The target is a DUF6968 domain-containing protein from Devosia, possibly just one domain of it.

Target sequence: MMIAGVRKMTVMTDAGERTVEIRMYLPEPAGPAWDCRYEIDWPEGTISSFAGGNDAIAALHAAIEKIGMELYMSRYHHERRMWWLKPWEGYGFPLPKGARDLLIGHDQRFYGLDADSEGGPD

Starting nanobody, numbered sequentially along the chain: EVQLLESGGGLVQAGDSLRLSCAASGRTSSTNTMGWFRQAPGKEREFVAAINLRFDFLYYADSVKGRFTISRDNAKNTVYLQMNSLKPEDTAIYYCAAGTTRYPNLSILAEEYDYWGQGTQVTVSS

Computed backbone of the complex, before any changes:
């Protein structure tokens, strides 16, 4: 599989800072649909998953949103121990429409949203 | 308590398909993830696939991605593992597991699972 893009996040662990690499692959046909696969090298272990779509672009878009959900649902986001460029400025990934209230920092401002009293975890 | 019962194992030839089922019963309301692990003779138990039941996140080990598919019945309490293009190295006892972790990525870790089935044997001959 061919890599479409890579992003490196930083997390703070008990053993110090760790790089978390996110790899997204070019969409590939999967029967009548398309799959866009991705991997995330969490400190606890690499996860591998995918999102589907009716064509390659739909699968890619869905994968970007699904990666966003992976980040925002993680323990590291909940505990404010993860960042991309600056602490608490978001991760540069969108979320699906129904989950956009979870966005923080720049990710939130990109949509012109006002979160409740906080733009973070549950 | 949650009880897990695996079924669908057997002896098949390389290249064949098999479908494993895992039926969950008991107090399943706090179960957030279900997964499949396997253990081959003389090896440590390894992660195969998992589903986060809250968000439908699917996770696969590198060794099975593209060949195996985890899914669940919409009526719920049953999880499936469709295993296509089986290889001799897929030979193992396959265990279903259920856990309460709310963080999807932790579904790949065996220690996050509180309930385990007894296992079903899958043997793939060359």
């Amino acid at each position: 599989m061919m890599i479409a893009g890579v992003r490196k996040m930083t997390v703070m662990t008990d053993a110090g800072e760790r790089t978390v690499e996110i790899r997204m692959y070019l969409p590939e046909p999967a029967g009548p649909a398309w799959d866009c696969r991705y991997e995330i090298d969490w400190p606890e272990g690499t996860i591998s998953s995918f999102a589907g779509g009716n064509d390659a672009i739909a699968a890619l878009h869905a994968a970007i949103e699904k990666i966003g959900m992976e980040l925002y649902m993680s323990r590291y986001h909940h505990e404010r121990r993860m960042w991309w460029l600056k602490p608490w400025e978001g991760y540069g990934f969108p979320l699906p429409k129904g989950a956009r209230d979870l966005l923080i920092g720049h990710d939130q401002r990109f949509y012109g949203l006002d979160a409740d009293s906080e733009g973070g975890p549950d | 308590e949650v009880q897990l019962l695996e079924s669908g194992g057997g002896l098949v030839q390389a290249g064949d398909s098999l479908r494993l089922s895992c039926a969950a019963s008991g107090r399943t309301s706090s179960t957030n993830t279900m997964g499949w692990f396997r253990q081959a003779p003389g090896k440590e138990r390894e992660f195969v696939a998992a589903i986060n039941l809250r968000f439908d996140f699917l996770y696969y080990a590198d060794s099975v991605k593209g060949r195996f598919t985890i899914s669940r019945d919409n009526a719920k309490n049953t999880v499936y593992l469709q295993m296509n293009s089986l290889k001799p190295e897929d030979t193992a006892i396959y265990y279903c597991a259920a856990g309460t972790t709310r963080y999807p990525n932790l579904s790949i870790l065996a220690e996050e699972y509180d309930y385990w089935g007894q296992g079903t044997q899958v043997t793939v001959s060359s």

Every structure here, and every gain, loss or tie, is computed rather than measured.

## Candidate 1: L106E

L106E is predicted to be strongly favorable. In CDR3, L106 rests against the target's E44, while the new glutamate forms a salt bridge with the target's R75. That pairing probably outweighs both the like charge of nearby E44 and the loss of CDR2 packing on the target's M69 and S49. This becomes the parent sequence.

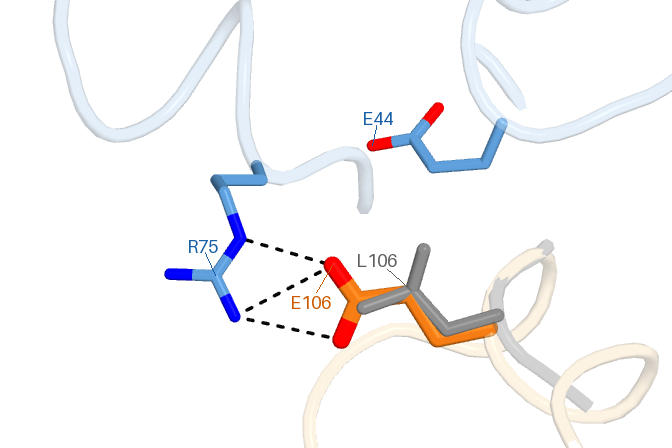
L106E beside E44 and R75, with the old side chain gray, the new one orange and target residues blue. Here and below, any dashes link polar atoms that lie close in one sampled model; only those that persist from model to model count as bonds in the text.

## Candidate 2: T31I/N105D

What T31I/N105D does to predicted binding is weaken it sharply. T31 in CDR1 has no stable contact, while N105 in CDR3 lies against the target's W42. The variant cannot be placed reliably on the target, and neither swap can be blamed alone. Both are dropped.

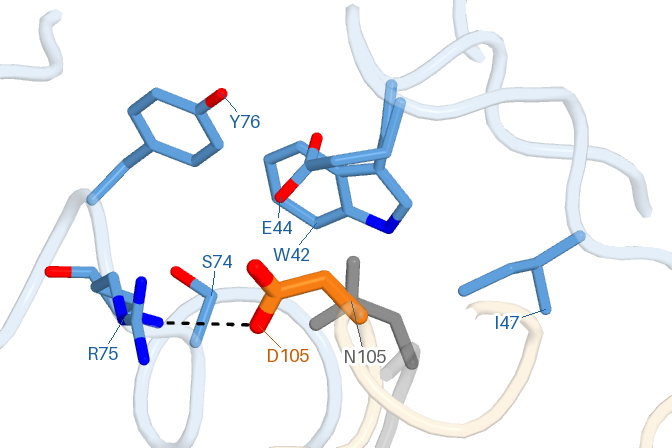
N105D with the target's W42, E44, S74 and R75.

## Candidate 3: R54K

Computed for R54K: essentially unaltered binding. Neither arginine nor lysine at this CDR2 position holds a lasting contact with the target, which may be why the exchange matters so little. The parent keeps R54.

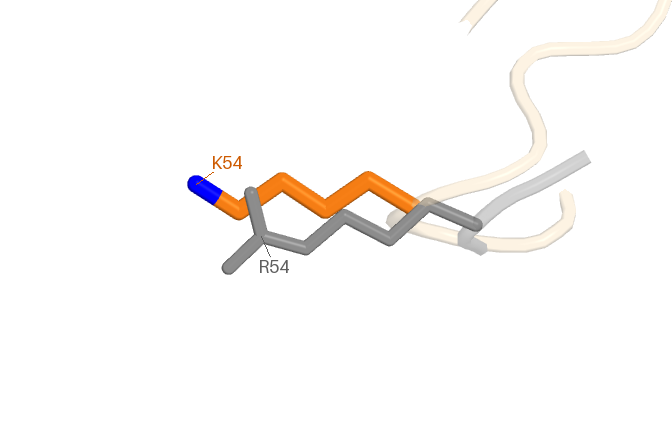
R54K, with no target residue close enough to draw.

## Candidate 4: N52F

The N52F variant is predicted to outperform the parent. N52 in CDR2 has no regular partner, but phenylalanine reaches the target's helical M73, whose greasy side chain suits an aromatic ring. The binder's F55 and Y59 also regain the target's M69 and S49, respectively, and its D56 adds a backbone hydrogen bond to the target's K66. The swap is carried forward.

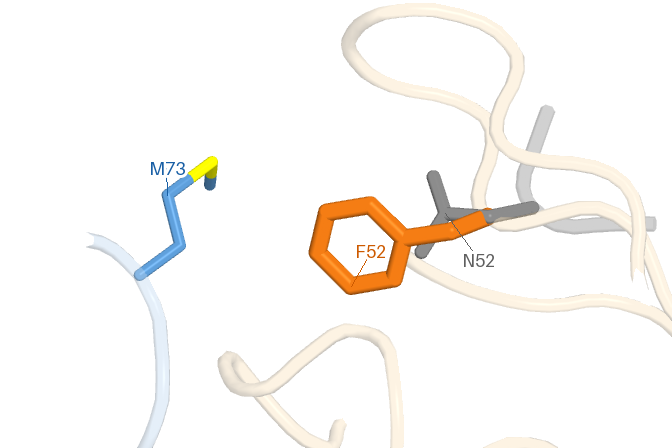
N52F next to the target's M73.

## Candidate 5: R102P

R102P comes out as unfavorable in the prediction. Both residues only graze the target's M73, but the binder loses D56's hydrogen bond and F57's contact with M73. Proline may constrain CDR3 awkwardly, though the local contacts don't explain the drop. R102 stays.

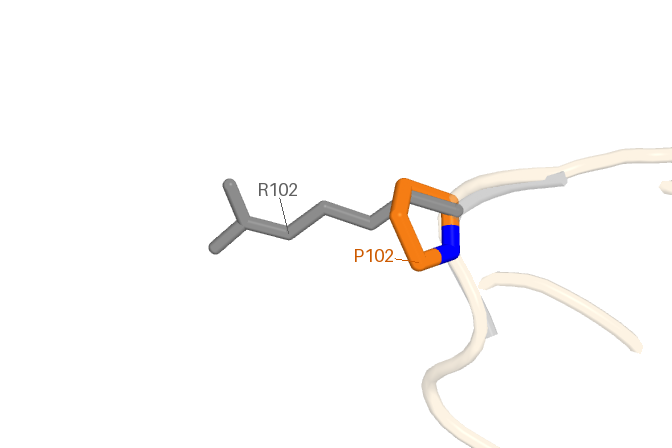
R102P, with no target residue near enough to show.

## Candidate 6: Y103N

Y103N is expected to weaken binding greatly. The CDR3 tyrosine lies across the target's S74, R75 and H78, and with asparagine no convincing complex emerges. A small amide probably cannot replace the ring's broad surface, so the parent is unchanged.

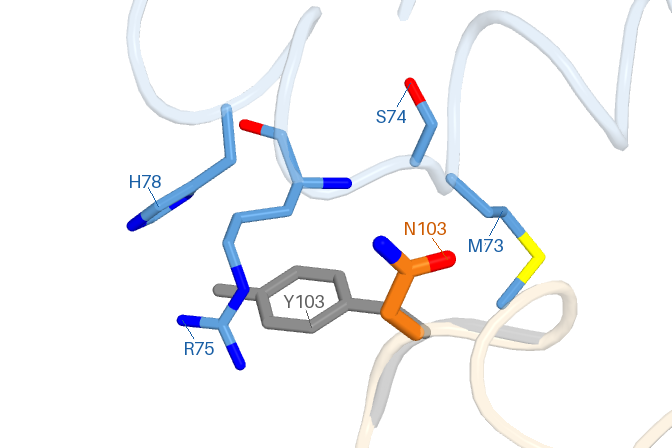
Y103N laid onto the earlier pose, by the target's S74, R75 and H78.

## Candidate 7: Y103K

Computed for Y103K: much weaker binding. Again the binding mode is uncertain. Lysine is long but has no flat face, and its positive charge would plausibly be unwelcome beside the target's R75. The tyrosine stays.

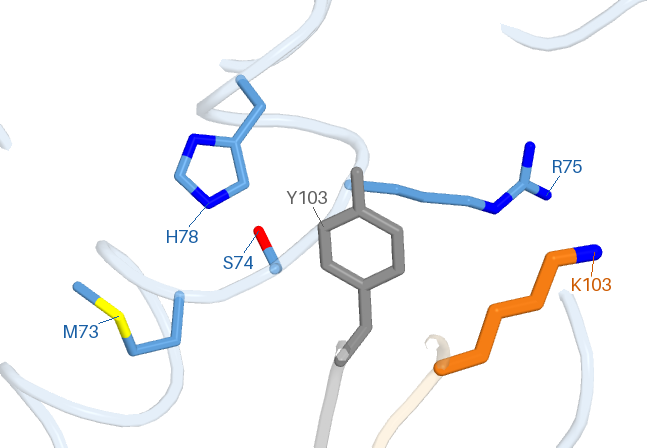
Y103K with the target's M73, S74, R75 and H78.

## Candidate 8: N105K

The N105K variant is predicted to do far worse than the parent. In the parent, N105 touches the target's W42 and hydrogen-bonds to its E44. Lysine keeps W42, adds the target's S74 and Y76, and makes a salt bridge with E44. These richer contacts don't account for the result, though positive charge near the target's R75 could be a cost. The swap is discarded.

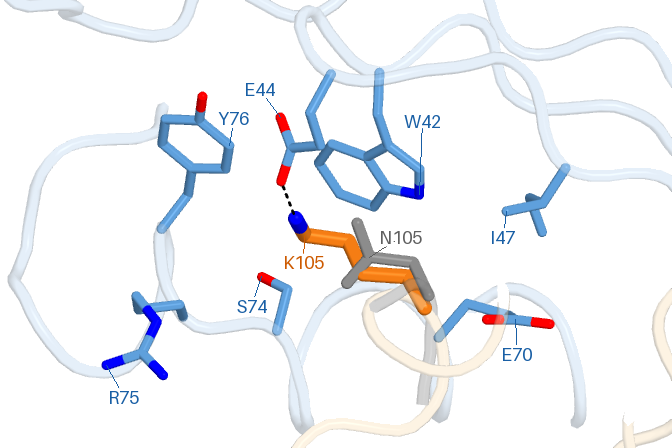
N105K among the target's W42, E44, S74, R75 and Y76.

## Candidate 9: Y103W

Y103W has no appreciable predicted effect. Tryptophan covers the target's S74, R75 and H78 just as tyrosine does, suggesting that an aromatic face is what counts here. The binder's D56 hydrogen bond and F57's contact with the target's M73 disappear without an evident net cost. Y103 is retained.

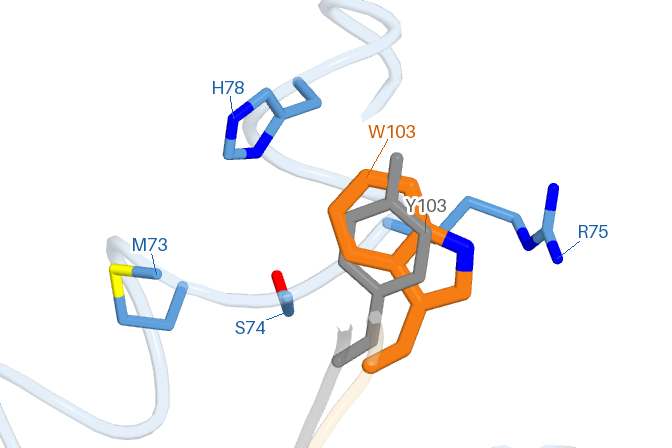
Y103W against the target's S74, R75 and H78.

## Candidate 10: Y59Q

What Y59Q does to modelled binding is weaken it severely. Y59 in CDR2 spans the target's strand residues I47 and S49 and its helical E70, to which it also hydrogen-bonds. Glutamine holds none of these, and the nanobody shifts. Its L58 and D56 lose their hydrogen bonds, while R54 pairs with the target's D101 and F55 meets the target's A99 and L102. The tyrosine appears to anchor the original pose, and it stays.

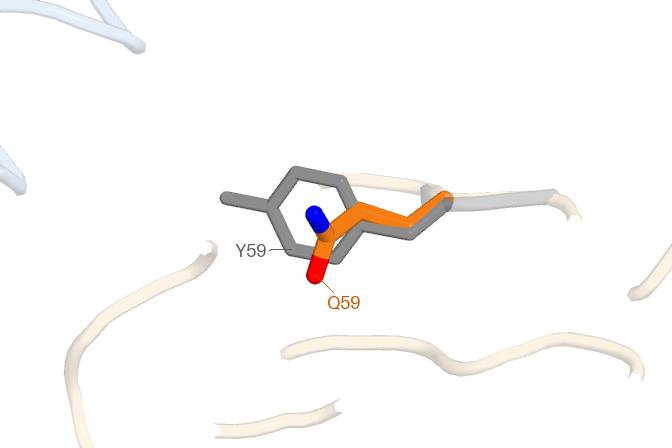
Y59Q with the old binder laid onto the new pose, and no target residue close enough to draw.

## Candidate 11: E106D

Computed for E106D: a large loss of binding. Aspartate still pairs with the target's R75 and still sits near its E44, but the binder's F57 loses the target's M73, and Y59 loses S49. Perhaps a side chain one carbon shorter makes the bridge only by pulling the binder slightly out of place. The parent keeps E106.

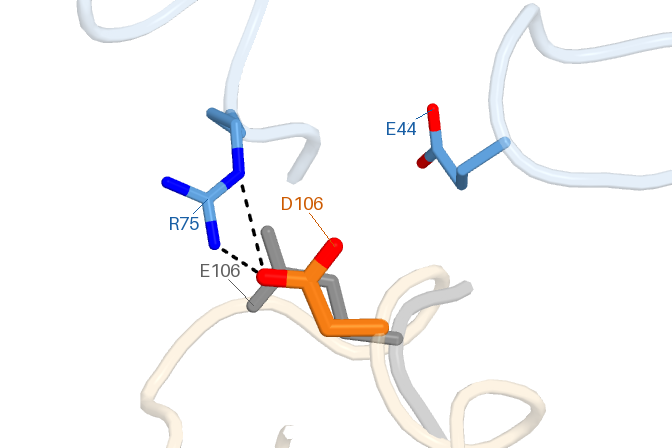
E106D with the target's E44 and R75.

## Candidate 12: Y103R

The Y103R variant falls far below the parent in the prediction. Tyrosine's contacts with the target's S74, R75 and H78 give way to a complex that cannot be modelled with confidence. Like asparagine and lysine, arginine lacks an aromatic ring, and it may also repel R75. It is not adopted.

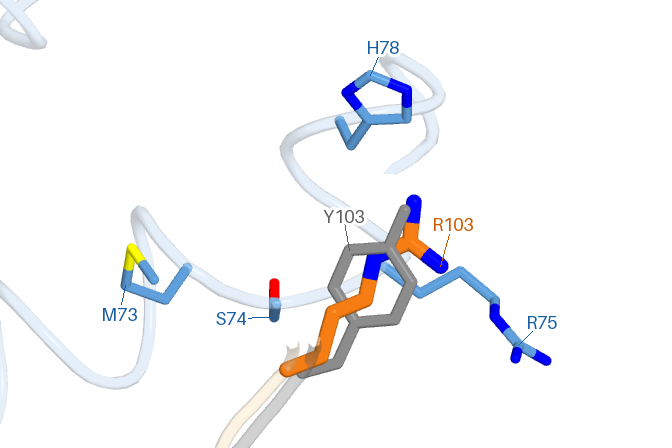
Y103R near the target's S74, R75 and H78.

## Candidate 13: D56N/P104E

D56N/P104E is predicted to be highly unfavorable. In the parent, D56 in CDR2 has its backbone hydrogen bond to the target's K66, and P104 in CDR3 sits on the target's M73. The variant has no dependable pose. Trading a rigid, nonpolar proline for a charge beside methionine could be costly, but the two effects cannot be separated. Neither swap is kept.

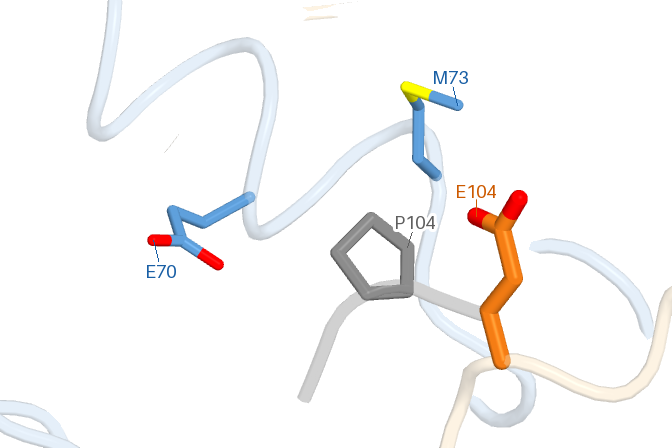
P104E laid onto the earlier pose, near the target's E70 and M73.

## Candidate 14: F55L/N105E

What F55L/N105E does to predicted binding is strengthen it. Leucine in CDR2 preserves phenylalanine's hydrophobic contacts with the target's M69 and M73. E105 gives up asparagine's hydrogen bond to the target's E44, but keeps W42, adds S74 and hydrogen-bonds to the backbone of R75. D56's hydrogen bond and F57's contact with M73 are lost. Neither swap can claim the gain alone, and both enter the parent sequence.

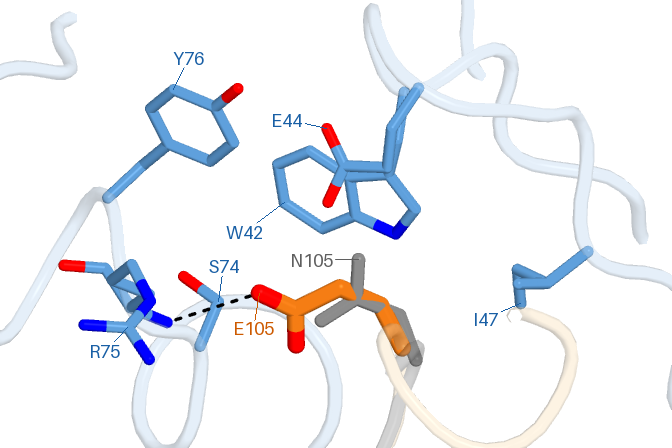
N105E with the target's W42, E44, S74 and R75.

## Candidate 15: E105D

Computed for E105D: far weaker binding. Aspartate retains the target's W42 and S74 and the bond to R75's backbone, but its charge now lies close to the target's E44. Repulsion is a likely cause, since the similarly short but neutral asparagine is tolerated, and the longer glutamate can apparently hold its charge farther away. E105 stays.

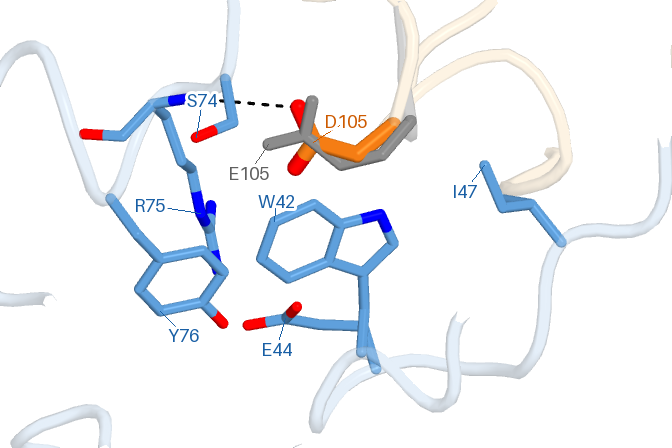
E105D with the target's W42, E44, S74 and R75.

## The resulting design

Candidate 14 is the best overall, carrying N52F/F55L/N105E/L106E. Its interface is modelled with confidence, and it is predicted to bind far better than the start.

Final sequence: EVQLLESGGGLVQAGDSLRLSCAASGRTSSTNTMGWFRQAPGKEREFVAAIFLRLDFLYYADSVKGRFTISRDNAKNTVYLQMNSLKPEDTAIYYCAAGTTRYPEESILAEEYDYWGQGTQVTVSS

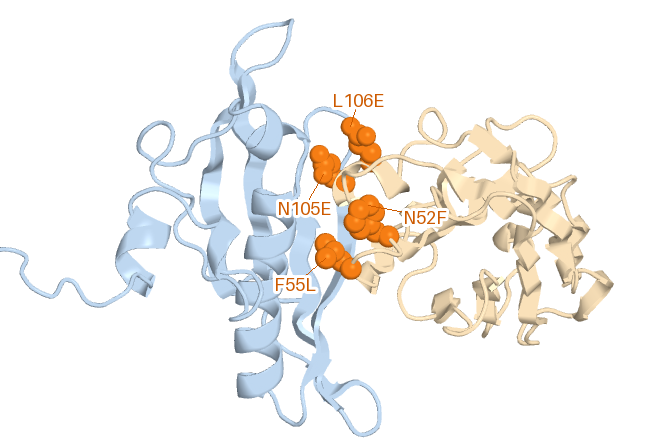
The whole final complex, with the target pale blue, the binder pale orange and the changed side chains as orange spheres.

## What this target wants

In CDR2, the predictions favor hydrophobic side chains at 55 and 57 against the target's helix around M69, and tyrosine at 59 linking its I47 and S49 to E70. Phenylalanine is preferred over asparagine at 52, although its contact with the target's M73 is not evident in the final model. The binder's L58 and Y60 hydrogen-bond along the target's strand at S49 and S48, and its K65 pairs with the target's E39, though none of these is varied.

In CDR3, they favor an aromatic ring at 103 over the target's S74, R75 and H78, and glutamate at 106 to pair with R75. Glutamate also fits at 105, where its gain is seen only together with F55L. They disfavor aspartate at 105 or 106, lysine at 105, proline at 102, glutamine at 59, and small polar or positively charged replacements for the ring at 103.